# A nanobody at the helical surface of pseudouridine synthase

The surface of pseudouridine synthase that this nanobody covers is largely helical, with nonpolar patches among charged side chains and a loop at one edge. Structures and changes in binding alike come from a computational model that assesses predicted interfaces, and none is measured.

Target sequence: MPHLRFRAVDPQTVQTLSKPLIDELKPLMDCPREDFTFEYIYSTFFHEGEVSSAYPFVEVLWFDRGQEVQDAVAKVVTSQVRGVIGEDVDVAVIFTALDAKGYYDNGEHY

Starting nanobody: QVQLVESGGGLVQPRGSLRLSCAASGFISDIISISWYRQAPGKEREMVSTIYTSVNITNYSDSVKGRFTISRDNAKNTVYLHMNSLKPEDTAVYYCNALLLRGRPWGQGTQVTVSS

Co-folded model of the target and the binder:
């Protein structure tokens, strides 16, 4: 369980990231490779009444490892997304820290 | 911008040791991590080891675990790859790479040759 949700990138970008991003995140998050989930989410964005382009928006659902690790993960995700879609692209990364008692795996919580 | 210069490559006998250096200059506070990659003739470039600058975390590929050690000298802005128990399979050009928020600069590479 880290679960990454990607908005405003195409599914091929998520596919491309799904291997090299694990390589860098695994040591930071101290998780097996098998625990990582990469989800593409289709979204339509609006600004001032019009359909607009957006910037990559990445949500990281995880069990918290402290601010220093969080900062490193955010920078790694930003850097790797830019490496695929463009170095001048704005990238947003947000973190949702999961409560162990709120996360159920096969009907049991941690 | 960040520049990387590798050094320390050479010819070595099997079971020998080498220390590679990756000296970083420029806006080095922007570096997220430093990695060593290698590329043997006819093969794809592969990650060897990574060290993160803001946390005390290192990573190694399975092929080098227990034989190679990555370390950092903050005073010299240099990352080292200590290679022990070298095998002919370790023969490659070794590159260092920095991960930045913008860009992923590479060094020019240093040749390591392990004679059979």
């Amino acid at each position: 369980m880290p679960h990454l949700r990607f908005r405003a990138v195409d599914p091929q970008t998520v596919q491309t990231l799904s291997k090299p991003l694990i390589d860098e995140l695994k040591p930071l998050m101290d998780c097996p490779r098998e625990d990582f989930t990469f989800e593409y989410i289709y979204s339509t964005f609006f600004h001032e009444g019009e359909v607009s382009s957006a910037y990559p928006f990445v949500e990281v659902l995880w069990f918290d490892r402290g601010q220093e690790v969080q900062d490193a993960v955010a920078k790694v995700v930003t850097s790797q997304v830019r490496g695929v879609i463009g170095e001048d692209v704005d990238v947003a990364v947000i973190f949702t820290a999961l409560d162990a008692k709120g996360y159920y795996d096969n009907g049991e919580h941690y | 911008q960040v520049q990387l210069v590798e050094s320390g490559g050479g010819l070595v006998q099997p079971r020998g040791s080498l220390r590679l250096s990756c000296a970083a200059s420029g806006f080095i506070s922007d570096i997220i991590s430093i990695s060593w990659y290698r590329q043997a003739p006819g093969k794809e470039r592969e990650m060897v080891s990574t060290i993160y600058t803001s946390v005390n975390i290192t990573n190694y590929s399975d092929s080098v675990k227990g034989r190679f050690t990555i370390s950092r000298d903050n005073a010299k802005n240099t990352v080292y790859l200590h290679m022990n128990s070298l095998k002919p399979e370790d023969t490659a050009v070794y590159y260092c790479n920095a991960l930045l928020l913008r860009g992923r600069p590479w060094g020019q590479g240093t040749q390591v040759t392990v004679s059979s």

Residues are numbered sequentially along each chain, without an antibody numbering scheme. At the outset, the binder's CDR1 meets target Lys75, CDR2 covers Glu24, Pro27, Leu28 and Glu68, and CDR3 runs past Ser79 toward Arg82, Glu87 and Asp88. Each candidate carries mutations in the binder and is compared with the reference, the best design so far.

## The CDR2 and CDR3 contacts

The binder is first altered by Ser54 to Ala and Val55 to Ile, and its predicted grip tightens. Ser54 only grazes target Ala72, and alanine has no lasting contact, while isoleucine rests against target Glu68 as valine does. These contacts do not explain the gain. Both mutations enter the reference.

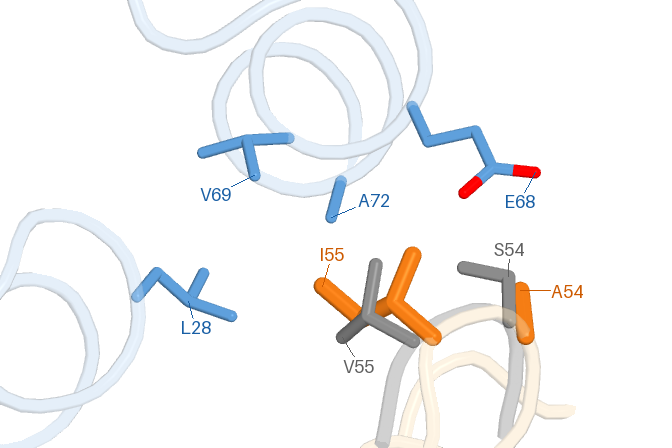
Ser54 to Ala and Val55 to Ile, with old side chains gray, new ones orange, and target Leu28, Glu68, Val69 and Ala72 blue. Each close-up shows one of several predicted models, with close polar atoms joined by dashes; the discussion ignores those that don't recur across predictions.

Taken together, Ile57 to Phe, Arg102 to His and Arg104 to His are a large loss for predicted binding. The model finds no reliable placement. In the reference, Ile57 covers target Pro27 and Leu28, and the arginines form salt bridges with target Asp88 and Glu24, which shorter, mostly neutral histidines would struggle to keep.

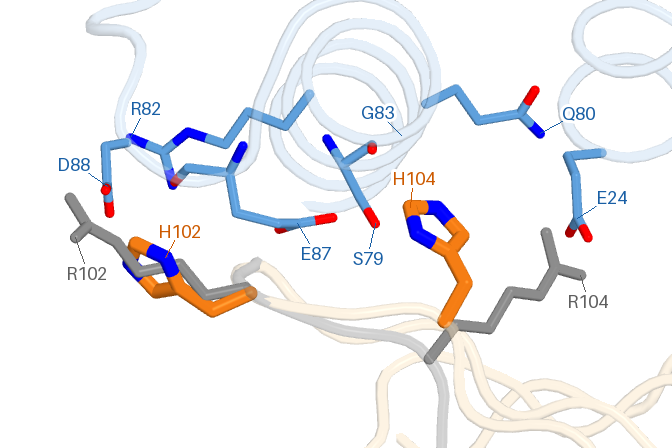
Arg102 to His and Arg104 to His, with target Glu24, Arg82, Glu87 and Asp88.

Carrying Arg102 to Asn, the binder forms a stronger predicted interaction than the reference. Arginine pairs with target Asp88 but brings its positive charge close to target Arg82. The neutral amide hydrogen-bonds to both, reaches the Asp88 backbone and lies against Glu87. Relief of repulsion plausibly outweighs losing the salt bridge and the backbone hydrogen bonds from binder Leu101 and Gly103. Asn102 is carried forward.

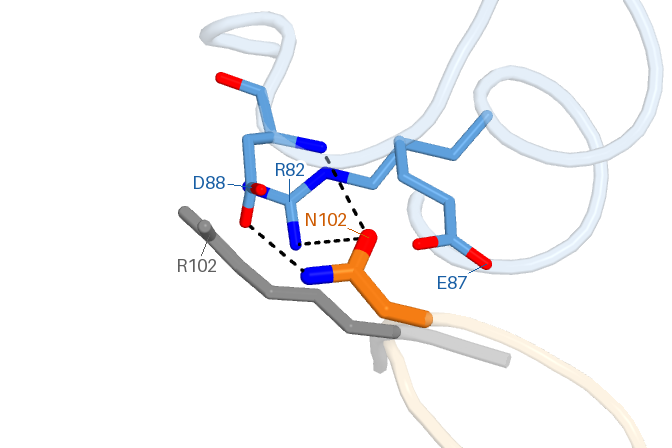
Arg102 to Asn, with target Arg82, Glu87 and Asp88.

## CDR3 and the target's loop

Asn59 to Lys, Asn102 to Glu and Gly103 to His leave the nanobody a much weaker binder in the model, with no dependable pose. Glutamate near the target's acidic Glu87 and Asp88 may be repelled, but changes beside target Pro27 (position 59) and Glu87 (position 103) could also contribute.

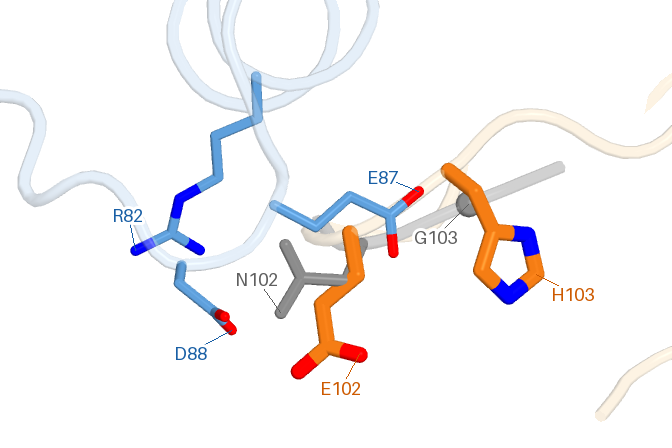
Asn102 to Glu and Gly103 to His, with target Arg82, Glu87 and Asp88.

The next candidate combines Leu100 to Ser, Leu101 to Met and Asn102 to Tyr. Its modelled grip loosens sharply, and its position is uncertain. The original residues supply a backbone hydrogen bond to target Ser79, contact with Lys75 and Thr78, and the bonds to Arg82 and Asp88. Tyrosine may be too bulky to replace the amide.

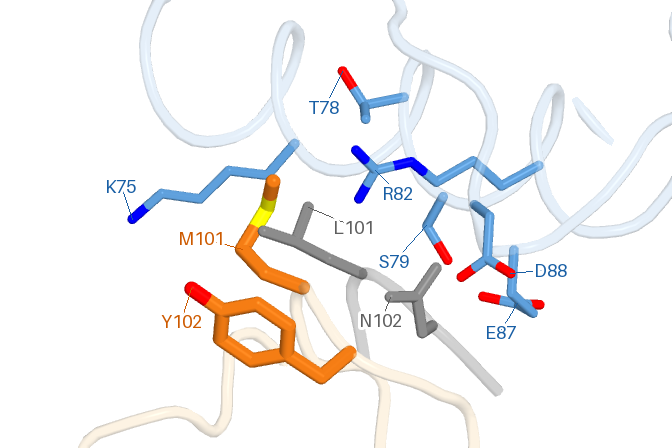
Leu101 to Met and Asn102 to Tyr, with target Lys75, Thr78, Arg82 and Asp88.

By the model's account, Gly103 to Ser is a large loss for binding. Glycine only brushes target Glu87, and serine makes no stable contact, but neighboring Asn102 loses its hold on Glu87 and Asp88. Glycine probably permits a backbone shape that positions the asparagine.

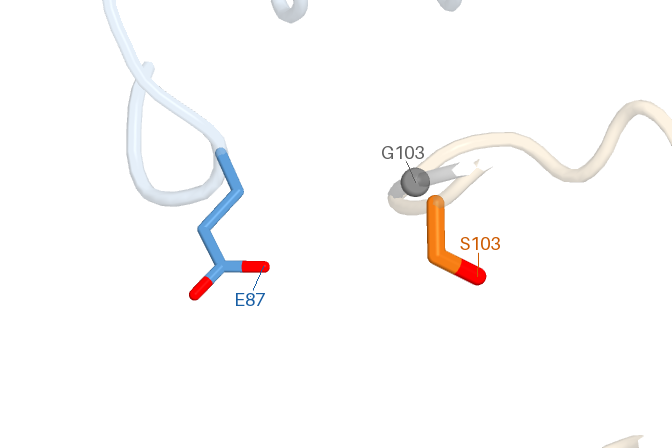
Gly103 to Ser, with target Glu87.

With Leu100 to Ser, Leu101 to Met and Asn102 to Arg, the predicted interaction is far weaker than that of the reference. Ser100 keeps the backbone bond to target Ser79, and Met101 still meets Lys75 and Thr78. Backbone bonds from positions 101 and 103 return, but Arg102 faces target Arg82 without a compensating salt bridge, making it a likely, though not isolated, cause.

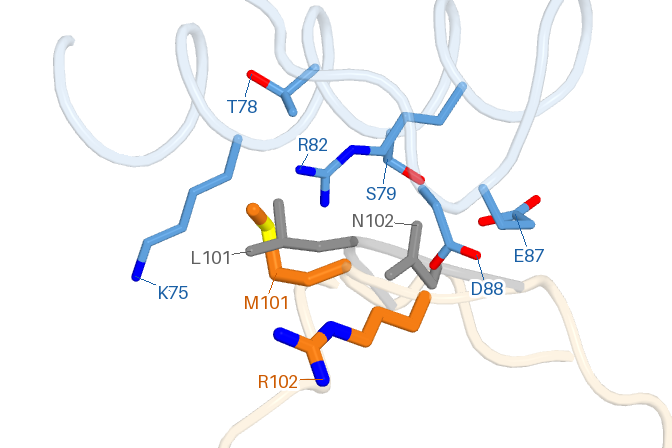
Leu101 to Met and Asn102 to Arg, with target Lys75, Thr78, Arg82 and Asp88.

## The helical face from Pro27 to Lys75

Ile32 to Glu and Asn102 to Val make for a much weaker predicted binder. Glu32 adds a salt bridge to the existing contact with target Lys75 and reaches Ala72. Valine's side chain, however, cannot hydrogen-bond and hardly meets target Arg82 or Glu87. Contacts also shift elsewhere, so the salt bridge cannot be judged alone.

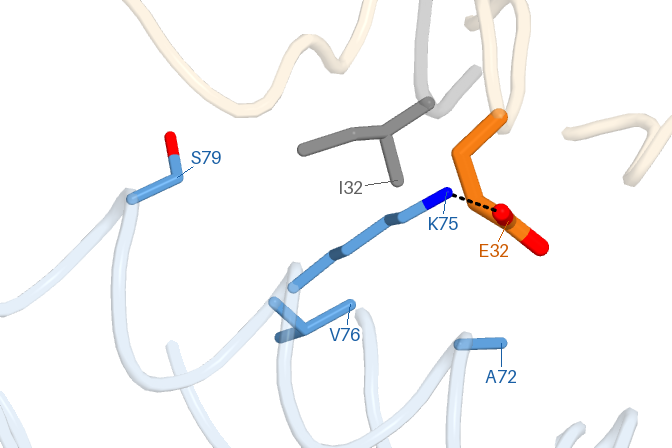
Ile32 to Glu, with target Ala72, Lys75, Val76 and Ser79.

When the binder is altered by Ile32 to Asp, Ile55 to Arg and Asn102 to His, its computed grip loosens greatly. Aspartate and arginine might seem to complement target Lys75 and Glu68, yet no credible complex emerges. Both replace nonpolar contacts while the amide at 102 also disappears, leaving the cause unresolved.

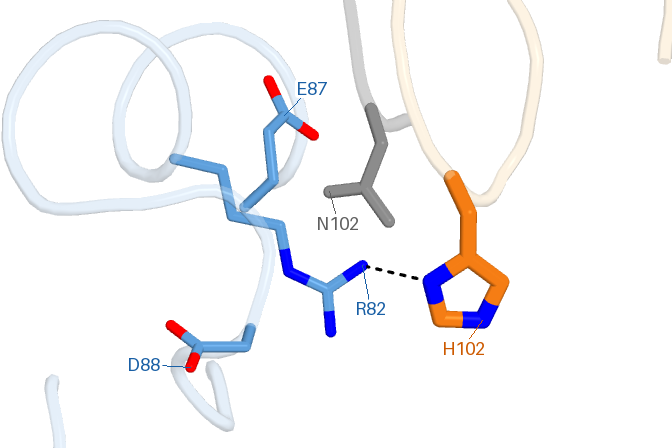
Asn102 to His, with target Arg82, Glu87 and Asp88.

Thr58 to Phe with Asn59 to Ser is a loss for predicted binding. Threonine's faint contact with target Pro27 vanishes, and the aromatic ring finds no partner. Serine still meets Pro27, though perhaps with less surface than asparagine.

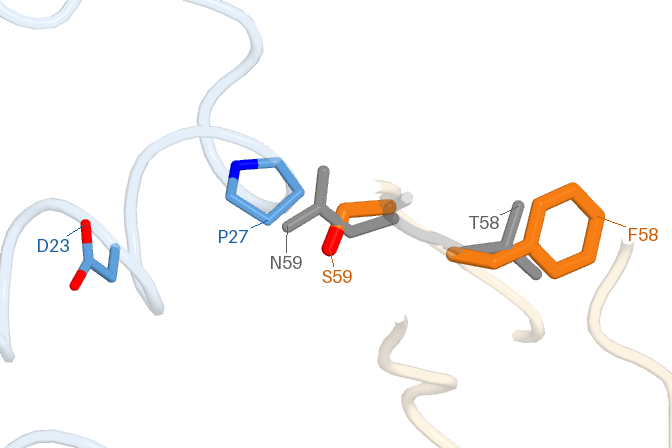
Thr58 to Phe and Asn59 to Ser, with target Asp23 and Pro27.

Bearing Ile57 to Phe, Asn59 to Trp and Leu101 to Asp, the binder forms a weaker modelled interaction than the reference. Both rings meet target Pro27, but position 57 loses Leu28. Asp101 gives up target Lys75 and Thr78 and merely skims Ser79, while Asn102 loses its hydrogen bonds. New bonds from binder Ser33 and Tyr37 to target Glu24 and Asp23 apparently do not compensate.

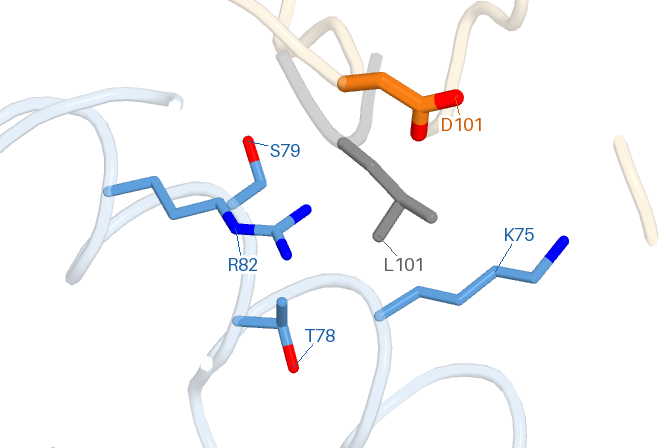
Leu101 to Asp, with target Lys75, Thr78, Ser79 and Arg82.

Ile32 to Leu leaves the nanobody a far weaker binder in the prediction. Either isomer lies against target Lys75, so the local contacts explain little. Elsewhere, Asn102 loses its bonds to target Asp88, suggesting that a change of branching in CDR1 can shift how CDR3 sits.

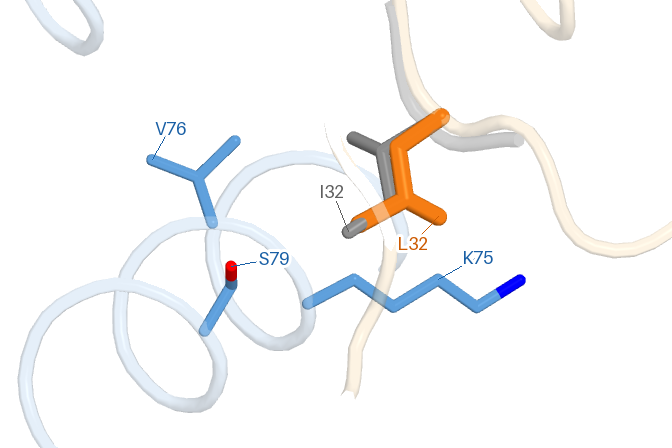
Ile32 to Leu, with target Lys75, Val76 and Ser79.

Another candidate introduces Thr53 to Val and Ala54 to Ser, and the predicted grip stays about as it was. Neither position holds a steady contact before or after, which may explain the tolerance. The reference is retained.

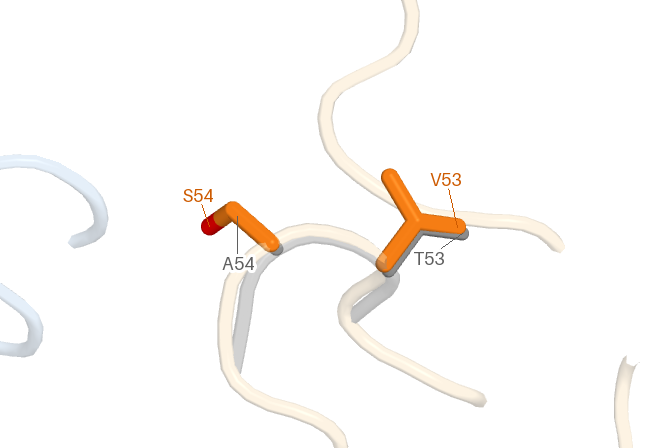
Thr53 to Val and Ala54 to Ser, with no target residue close enough to be drawn.

As the model sees it, Leu101 to Asn is a large loss for binding, and the complex has no trustworthy pose. Leucine lies against target Lys75 and Thr78, whose side chains offer hydrocarbon surface despite their polar groups. This result, like the contacts lost with aspartate and kept with methionine, suggests that the site suits a nonpolar residue.

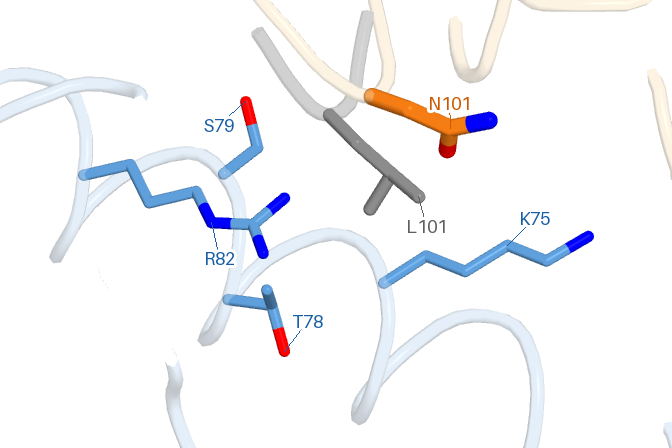
Leu101 to Asn, with target Lys75, Thr78, Ser79 and Arg82.

## CDR2 beside target Glu68

Carrying Ile55 to Arg and Arg104 to Tyr, the binder has a much weaker predicted interaction than the reference. Arg55 meets target Glu68 and Val69 and gains a backbone hydrogen bond, but no salt bridge. Tyr104 forfeits the salt bridge to target Glu24, and Asn102 loses its bonds to Asp88. Either mutation could be responsible.

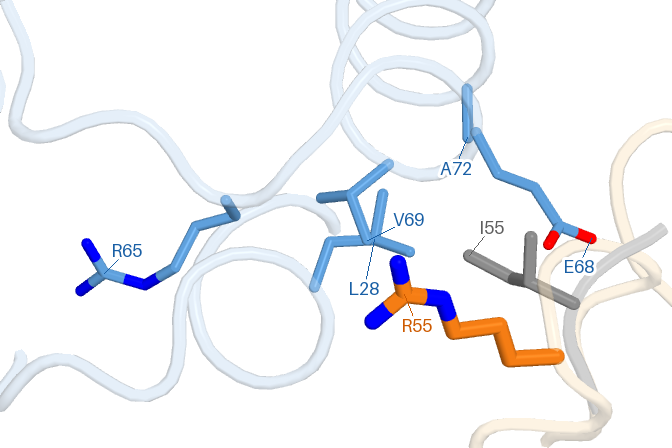
Ile55 to Arg, with target Leu28, Arg65, Glu68, Val69 and Ala72.

Ile34 to Val, Ile55 to Val and Asn102 to Arg yield a weaker predicted binder. Position 34 stays off the interface, and Val55 keeps contact with target Glu68. Arg102 recovers the salt bridge to target Asp88 but also the like-charge encounter with Arg82, consistent with the earlier preference for asparagine.

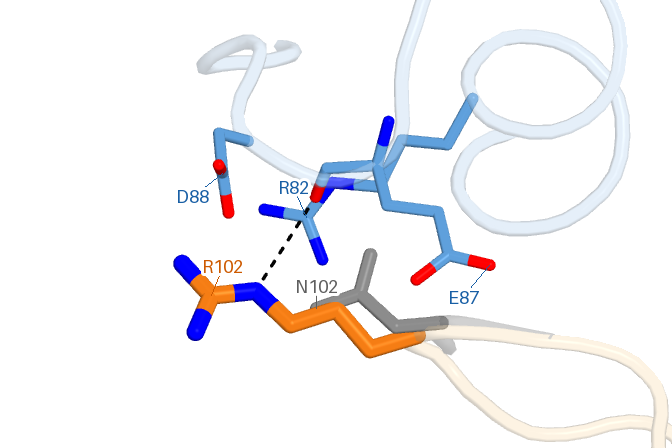
Asn102 to Arg, with target Arg82, Glu87 and Asp88.

The binder is altered by Ile28 to Thr, Thr53 to Val and Ile55 to Val, and its modelled grip tightens. Binder positions 28 and 53 have no persistent contact before or after. Val55 meets target Val69 as well as Glu68, and binder Tyr52 settles against target Glu24. CDR2 may fit more closely, although no single mutation can be credited. This candidate becomes the reference.

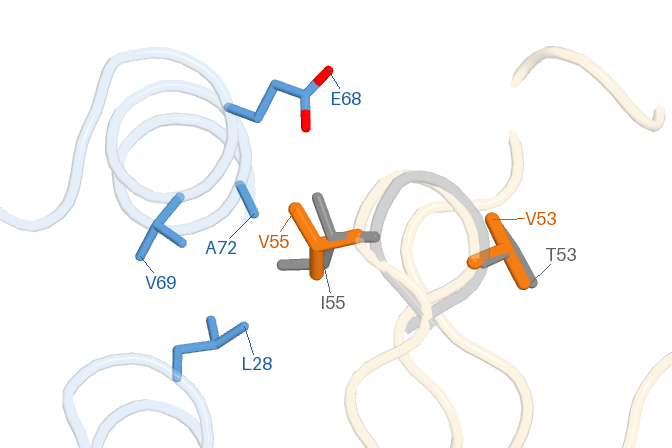
Ile55 to Val and Thr53 to Val, with target Leu28, Glu68, Val69 and Ala72.

## The interface as a whole

That last candidate is the best overall, with a confidently modelled interface and far better predicted binding than the start. It retains Ile28 to Thr, Thr53 to Val, Ser54 to Ala and Arg102 to Asn, while position 55 has returned to valine.

Final nanobody: QVQLVESGGGLVQPRGSLRLSCAASGFTSDIISISWYRQAPGKEREMVSTIYVAVNITNYSDSVKGRFTISRDNAKNTVYLHMNSLKPEDTAVYYCNALLLNGRPWGQGTQVTVSS

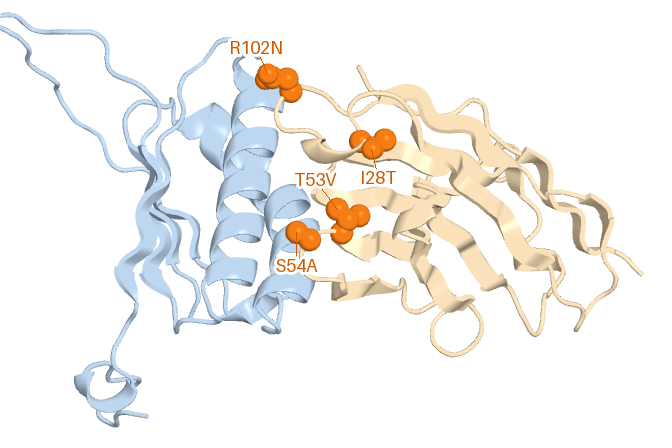
The final complex, with the target pale blue, the binder pale orange and side chains that differ from the start as orange spheres.

The predictions favor nonpolar cover for the target's helices: binder Ile32 against Lys75, Leu101 against Lys75 and Thr78, Ile57 over Pro27 and Leu28, and a branched hydrophobic residue at 55 beside Glu68. Binder Tyr52 hydrogen-bonds to target Glu24 and, with Asn59, covers Pro27, while Leu99 and the Leu100 backbone engage target Ser79. Arg104 supplies a salt bridge to target Glu24, though its value is never tested alone.

Beside the target's loop, the predictions favor a small neutral amide at binder position 102, followed by glycine. In the final complex, Asn102 hydrogen-bonds to target Arg82 and rests against Glu87, so its earlier bonds to Asp88 may not be essential. The changes the model most clearly disfavors are arginine at 102, a short polar residue at 101, serine in place of Gly103, and even the conservative exchange of Ile32 for leucine.